Minibinder variants against the prophage CPS-53 integrase of Serratia fonticola

The surface that the binder covers on this integrase is made of a strand near the N-terminus, a neighbouring loop and one face of a helix. It mixes aromatic and aliphatic side chains with basic ones. The binder is a 65-residue miniprotein containing strands and a helix. All structures here are computed models of the complex, and every binding outcome is a prediction drawn from them rather than a measurement.

Target sequence: MAHAIWRYKYTLGGEDKLLTLGTYPAVSLAQARERHAEAHSQVVNGIDPNQSRKIAKLAKMVRKKITFQQAASVLYQQRVQDVPGNKEQFSTLMARLERDVFPYIGARPVLEITPVELITVLLRKEQISGSTPETQIIRNFCADVIRAVIIKGDAHMELMPVSPLAKPEKQ

Starting binder sequence: PEVYRVGGFRLVAYPDTEDTGVLEVWIPGQSEPNVPLIELVYVDNELFDRYRDMILEEMRESEAQ

The predicted pose of the binder on its target:
Amino acid sequence: MAHAIWRYKYTLGGEDKLLTLGTYPAVSLAQARERHAEAHSQVVNGIDPNQSRKIAKLAKMVRKKITFQQAASVLYQQRVQDVPGNKEQFSTLMARLERDVFPYIGARPVLEITPVELITVLLRKEQISGSTPETQIIRNFCADVIRAVIIKGDAHMELMPVSPLAKPEKQ
Amino acid sequence: PEVYRVGGFRLVAYPDTEDTGVLEVWIPGQSEPNVPLIELVYVDNELFDRYRDMILEEMRESEAQ
Repeated sequence: MAHAIWRYKYTLGGEDKLLTLGTYPAVSLAQARERHAEAHSQVVNGIDPNQSRKIAKLAKMVRKKITFQQAASVLYQQRVQDVPGNKEQFSTLMARLERDVFPYIGARPVLEITPVELITVLLRKEQISGSTPETQIIRNFCADVIRAVIIKGDAHMELMPVSPLAKPEKQ
Repeated sequence: PEVYRVGGFRLVAYPDTEDTGVLEVWIPGQSEPNVPLIELVYVDNELFDRYRDMILEEMRESEAQ
């Protein structure tokens, strides 16, 4: 079935640019006007709506690829750096994750890990060691890793595979 | 090009010879000349006239409110 495309033409930094707002008739005239108003507001504020869309799409793609090990490493570093005294509490946590958790789910994309997968890994340790403060700390941290990826999004996780000082290159 | 006016809206229709036509929608209150909200109507000829008429009706409905 053939489709028509709503487009918004705009000028930013002396350059003529073009943003698609959706397909007709799936996107009505009223909806296209709403999307146009949003994009126009960005342009008035000096924000390129094409770049905003590209950044959001890249962030979503990166978020889908973030492994459990990558996400855990970012969260660990944040907790060690952001709260005084946490270094002693967390001093062995990474070593324990590397020993007991990462061999099983470390390479798994966080968003693909099922609750059964996570529980199975954690229960293996509890069956050997019993339910201890150590196993509770590991369980809580792993839950926080998954929660962080679901809530915060990809920009924070992008810093882990590259130097924290590295800037994203734009094209 | 064919020009249609519905209140403050204008629809400018550019039928094309090669499978694409354009329907430009000019909305009320645009003070700067010449920056329409552009629709690219994806066209074989069977759909171009239909989409033009559908958009004109949406404009009439918007003006009635």

Each candidate carries mutations in the binder and is compared with the running best, which at first is the starting design.

Following E58N, the complex shows severely impaired predicted binding. Glu58, on the binder's helix, hydrogen-bonds to target Tyr24 and to the backbone of target Leu29, and rests against both residues. Asparagine is shorter and neutral, so it probably cannot reproduce these bonds. The variant has no reliable modelled placement and is set aside.

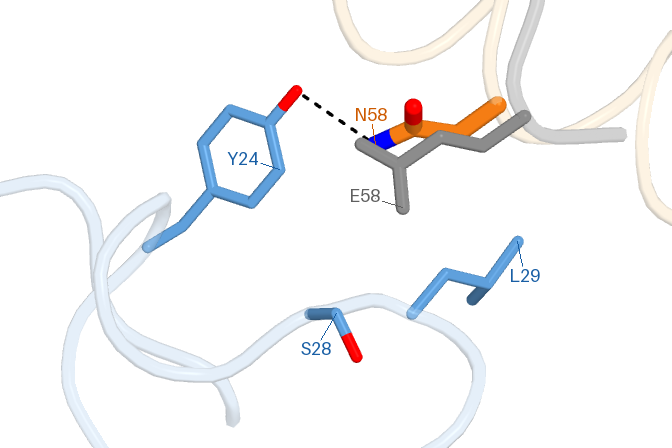
E58N beside target Tyr24, Ser28 and Leu29, with the old side chain in gray, the new one in orange and target residues in blue. Throughout, dashed lines are the polar contacts of just the one model drawn; the text counts only contacts that most of the models share.

Upon E58R, the complex is predicted to form far less readily, and its geometry is uncertain. Arginine has ample reach, but it donates hydrogen bonds where glutamate accepts them. The backbone NH of target Leu29 likely needs an acceptor, and Glu58 stays.

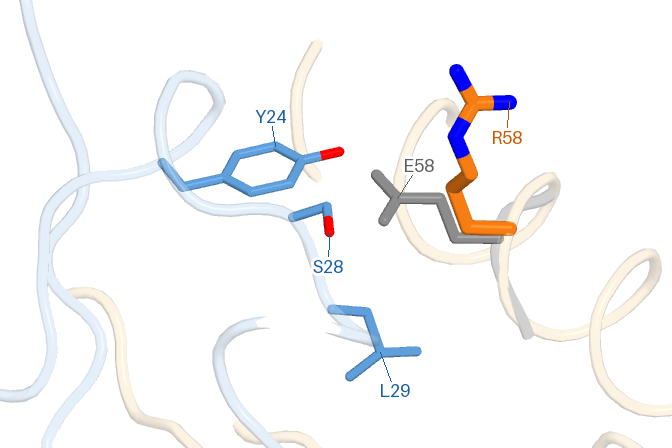
E58R laid onto the earlier pose, with target Tyr24, Ser28 and Leu29.

Grafting L40K onto the running best loosens its predicted grip on the target. Leu40, on the binder's fourth strand, lies against target Arg7. Lysine would put a positive charge near that arginine and offer less hydrophobic surface. Either could explain the loss, though the model gives no dependable pose to check, and leucine is retained.

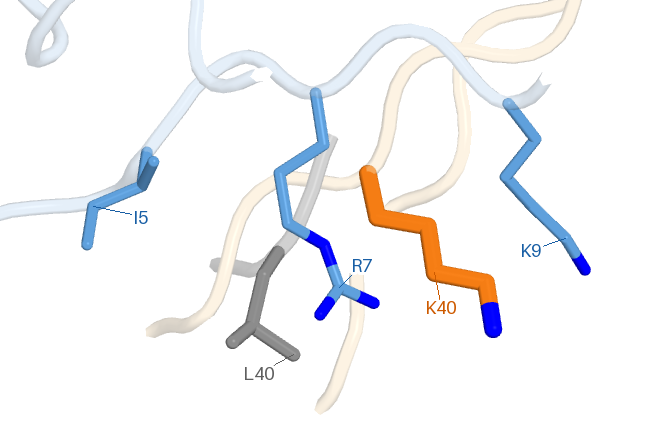
L40K laid onto the earlier pose, with target Ile5, Arg7 and Lys9.

The expected effect of E58L on affinity is strongly detrimental. Leucine could in principle cover target Tyr24 and Leu29, but its side chain makes no hydrogen bonds, and the binder finds no convincing position. Hydrophobic contact alone seems unable to replace the carboxylate, so the candidate is dropped.

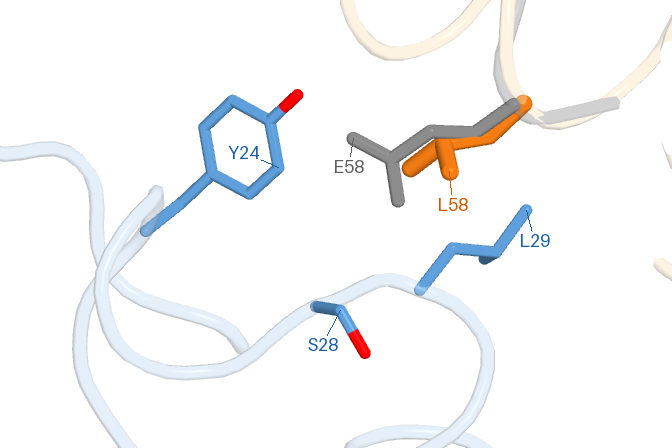
E58L laid onto the earlier pose, with target Tyr24, Ser28 and Leu29.

The P28D+E39R variant's modelled grip is looser than before. Binder Pro28, in a loop, only grazes target Arg33, while Glu39 on the fourth strand brushes target Ile5, Trp6 and Leu29. These light contacts explain little, and the variant has no trustworthy pose. A more flexible loop or a charge reversal near a basic surface could be responsible. Neither mutation is kept.

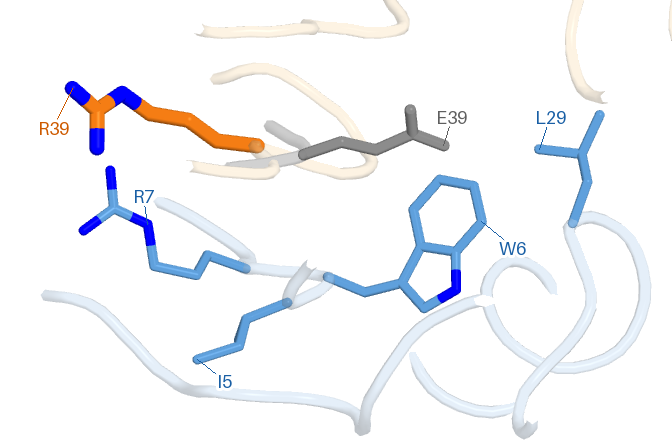
E39R laid onto the earlier pose, with target Ile5, Trp6, Arg7 and Leu29.

The E39K+M54G variant loses predicted affinity. It reverses the charge at binder position 39 and removes the Met54 side chain, which leans on target Tyr24 from the helix. Glycine also tends to destabilize helices. No clear binding mode emerges, the two effects cannot be separated, and the running best stands.

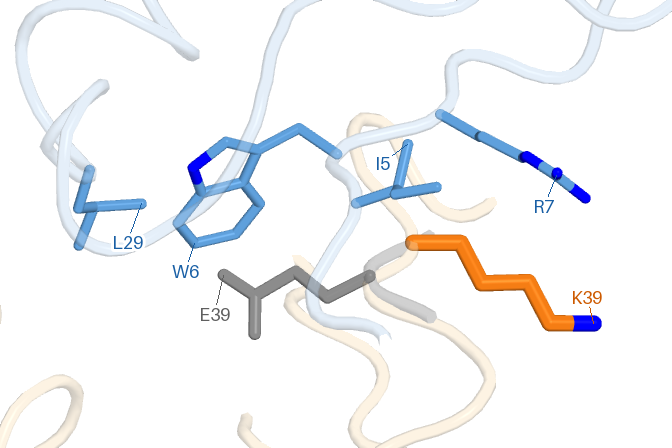
E39K with target Ile5, Trp6, Arg7 and Leu29.

Following L40P, computed binding is greatly impaired. Proline replaces the leucine that meets target Arg7, and it also lacks a backbone NH and fits poorly within a strand. Distortion of the binder's fourth strand may be why it fares worse than lysine, although its complex is too uncertain to show this. Leu40 remains.

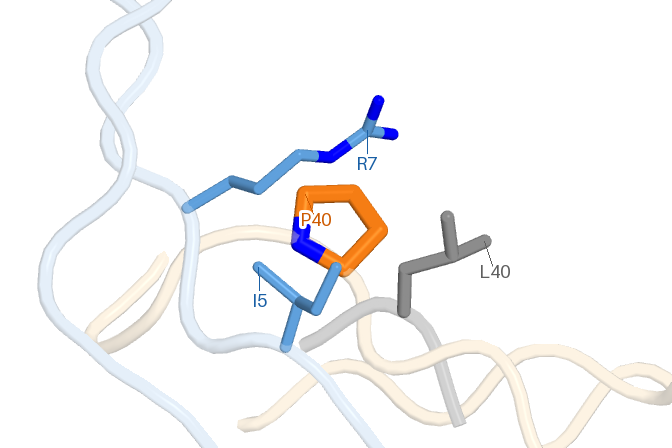
L40P laid onto the earlier pose, with target Ile5 and Arg7.

Upon E39K+I55K, the complex is expected to form much less readily. Ile55, on the binder's helix, sits against the rings of target Trp6 and Tyr24, where burying a charge would likely be costly. The charge reversal at binder position 39 may contribute too. The pair yields no settled pose and is discarded.

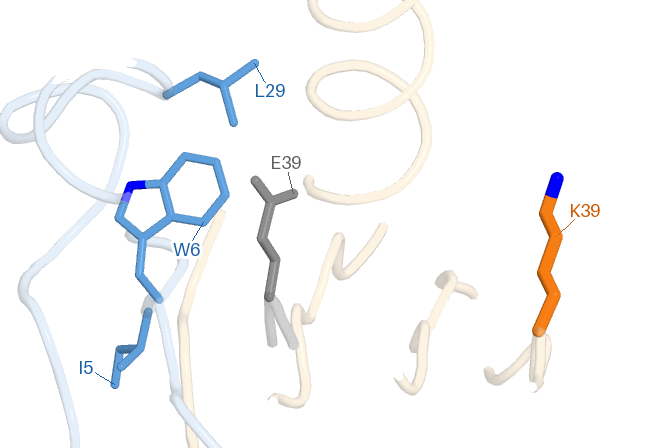
E39K laid onto the earlier pose, with target Ile5, Trp6 and Leu29.

Grafting I55V onto the running best leaves its predicted grip about the same. Valine, one carbon smaller, still touches target Tyr24 but no longer reaches Trp6. The site appears to tolerate a slightly smaller hydrophobic residue. With no gain, Ile55 stays.

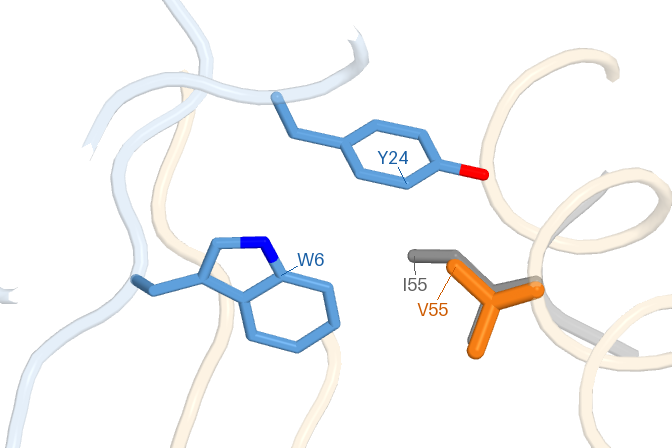
I55V with target Trp6 and Tyr24.

The predicted effect of S31P+S62I on affinity is beneficial. On the binder's helix, Ser62 only skims target Arg33, whereas Ile62 nestles against target Leu29 and Ala30. Binder loop position 31 has no persistent target contact as either serine or proline, and binder Leu37 loses its contact with target His36. The added hydrophobic packing is a plausible cause, but proline may also help by stiffening the loop, and neither is tested alone. Both mutations enter the running best.

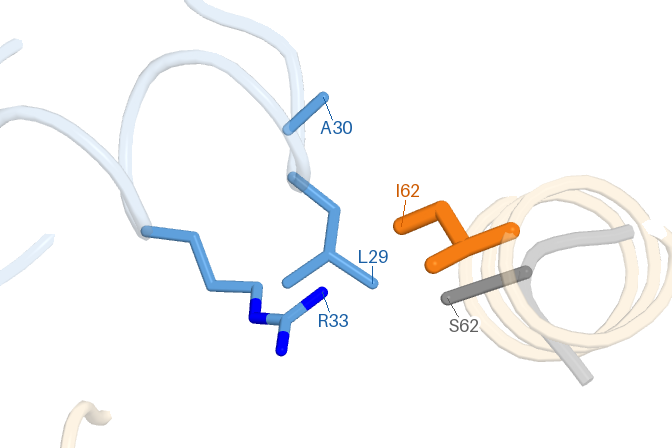
S62I with target Leu29, Ala30 and Arg33.

The I38W variant's computed grip is looser than before. Ile38, on the binder's fourth strand, contacts target Trp6 and His36. Tryptophan keeps these and adds Leu29, Ala32 and Arg33. However, binder Phe9 comes away from target Arg33, and the backbone hydrogen bond between binder Val41 and target Ile5 breaks. The large ring seems to win its contacts at the expense of the surrounding fit, and it is not adopted.

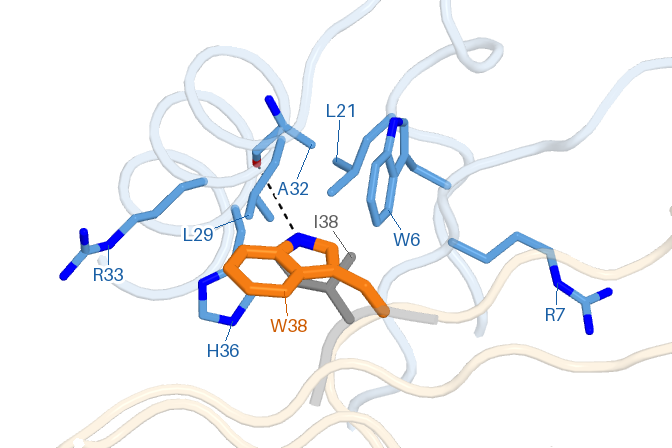
I38W with target Trp6, Arg7, Leu21, Leu29, Ala32, Arg33 and His36.

The I38T variant roughly keeps its predicted affinity. Threonine holds on to target Trp6 but gives up His36, which binder Leu37 picks up again, while binder Ile62 loses target Ala30. Threonine is branched like isoleucine and suits a strand, which may be why the changes balance. The running best keeps Ile38.

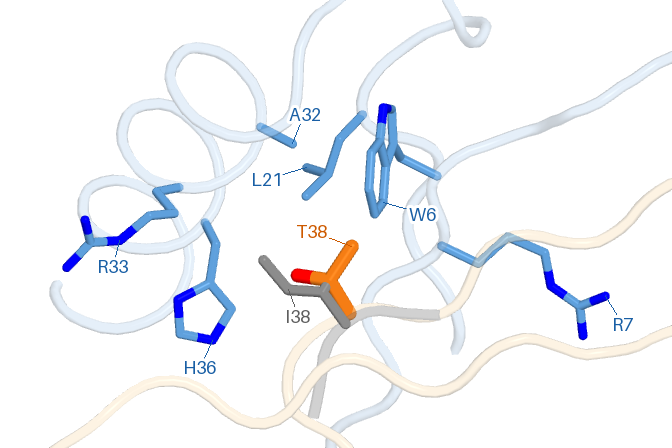
I38T with target Trp6, Arg7, Leu21, Ala32, Arg33 and His36.

Following I38K, the modelled complex shows impaired binding. Lysine lies along target Trp6 and Arg7 and forms a backbone hydrogen bond with Arg7. As with threonine, binder Leu37 regains target His36 and binder Ile62 loses target Ala30. As with tryptophan, the bond from binder Val41 to target Ile5 disappears. That shared loss suggests that long or bulky residues here disturb the pairing of binder and target strands. Ile38 again stays.

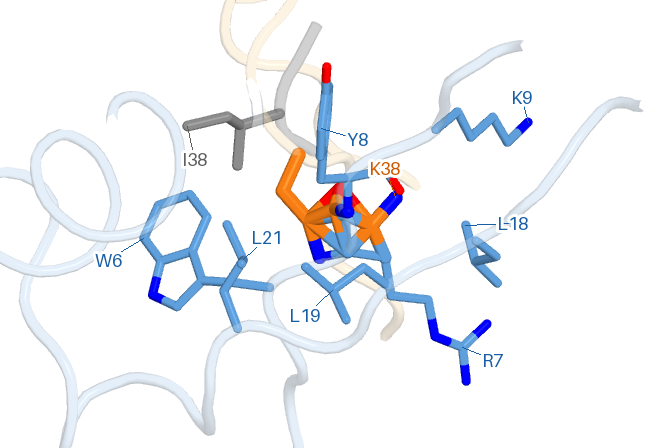
I38K with target Trp6, Arg7, Tyr8, Lys9, Leu18, Leu19 and Leu21.

Upon Y42D, the complex is predicted to form more readily. Tyr42, in the loop after the binder's fourth strand, has a backbone hydrogen bond with target His3, whereas Asp42 only lightly touches target His3, Ala4 and Ile5. The new contacts appear elsewhere: binder Val41 packs against target Ile5, and binder Leu37 returns to target His36. The benefit may therefore be indirect, with the strand seating better. Y42D is carried forward.

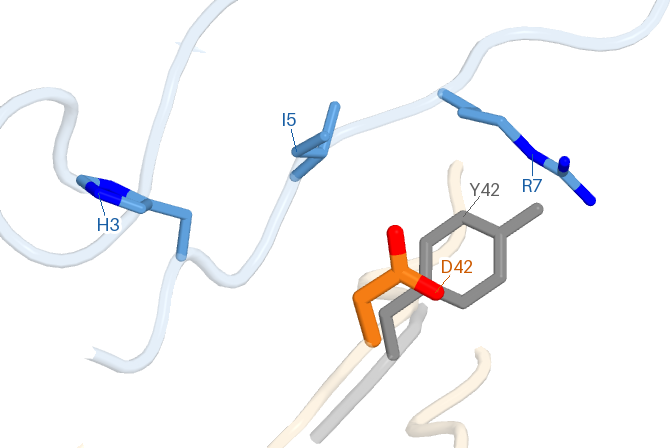
Y42D with target His3, Ile5 and Arg7.

Grafting I27E onto the running best improves its predicted grip. Binder loop residue Ile27 touches target Arg33 in the starting design but has no lasting contact in the running best. Glutamate forms a salt bridge with that arginine, probably making better use of a position near a positive charge. I27E joins the running best.

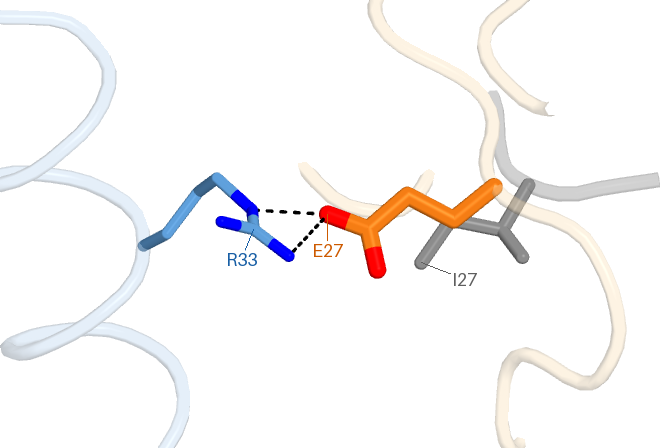
I27E with target Arg33.

The expected effect of Y51E+E58I on affinity is heavily detrimental. Tyr51, on the binder's helix, covers target Ala4 and Tyr24, and glutamate replaces its ring with a charge. Isoleucine at binder position 58 removes the hydrogen bonds to target Tyr24 and Leu29. No credible pose results, and the pair is rejected. Earlier candidates suggest that losing Glu58 could suffice, so the cost of Y51E itself is unknown.

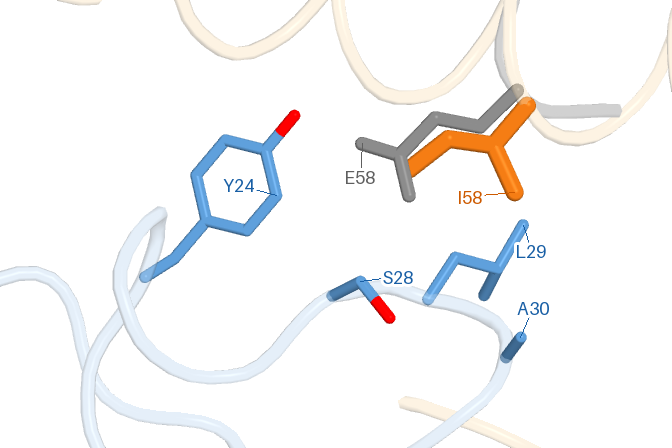
E58I laid onto the earlier pose, with target Tyr24, Ser28, Leu29 and Ala30.

The best design in the series is I27E+S31P+Y42D+S62I. It ranks far above the start in predicted binding, and its interface is modelled with confidence.

Final binder sequence: PEVYRVGGFRLVAYPDTEDTGVLEVWEPGQPEPNVPLIELVDVDNELFDRYRDMILEEMREIEAQ

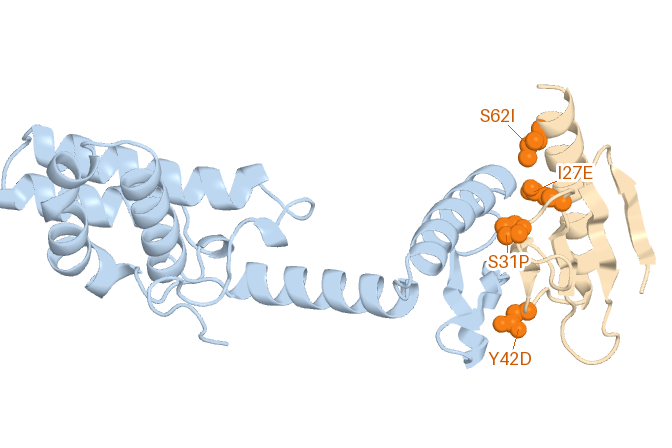
The whole final complex, with the target in pale blue, the binder in pale orange and the side chains that differ from the start as orange spheres.

Against this target, the predictions favor a binder helix with glutamate at position 58, hydrogen-bonded to target Tyr24 and the Leu29 backbone. Aromatic and aliphatic residues surround it: binder Tyr51, Met54 and Ile55 on target Tyr24, and binder Met59 and Ile62 on target Leu29. Valine is tolerated at position 55.

They also favor a binder strand paired with the target's, through backbone bonds from Glu39 to target Arg7 and from Val41 to target Ile5. This strand does best with a compact, branched residue at position 38 and leucine at 40, both of which meet target Trp6 in the final model. Just beyond it, aspartate is preferred to tyrosine at 42. Acidic side chains complement the target's basic ones, with binder Glu27 bridging to Arg33 and, in the final model, binder Glu39 to Arg7 and Lys9. Binder Phe9, Leu37 and Pro31 complete the cover of the target helix at Arg33, His36 and His40, respectively.

The predictions disfavor replacing binder Glu58, placing proline or lysine at 40, and placing tryptophan or lysine at 38. Positive charge at 39 or 55 and glycine at 54 also look unfavorable, though that evidence comes only from paired mutations.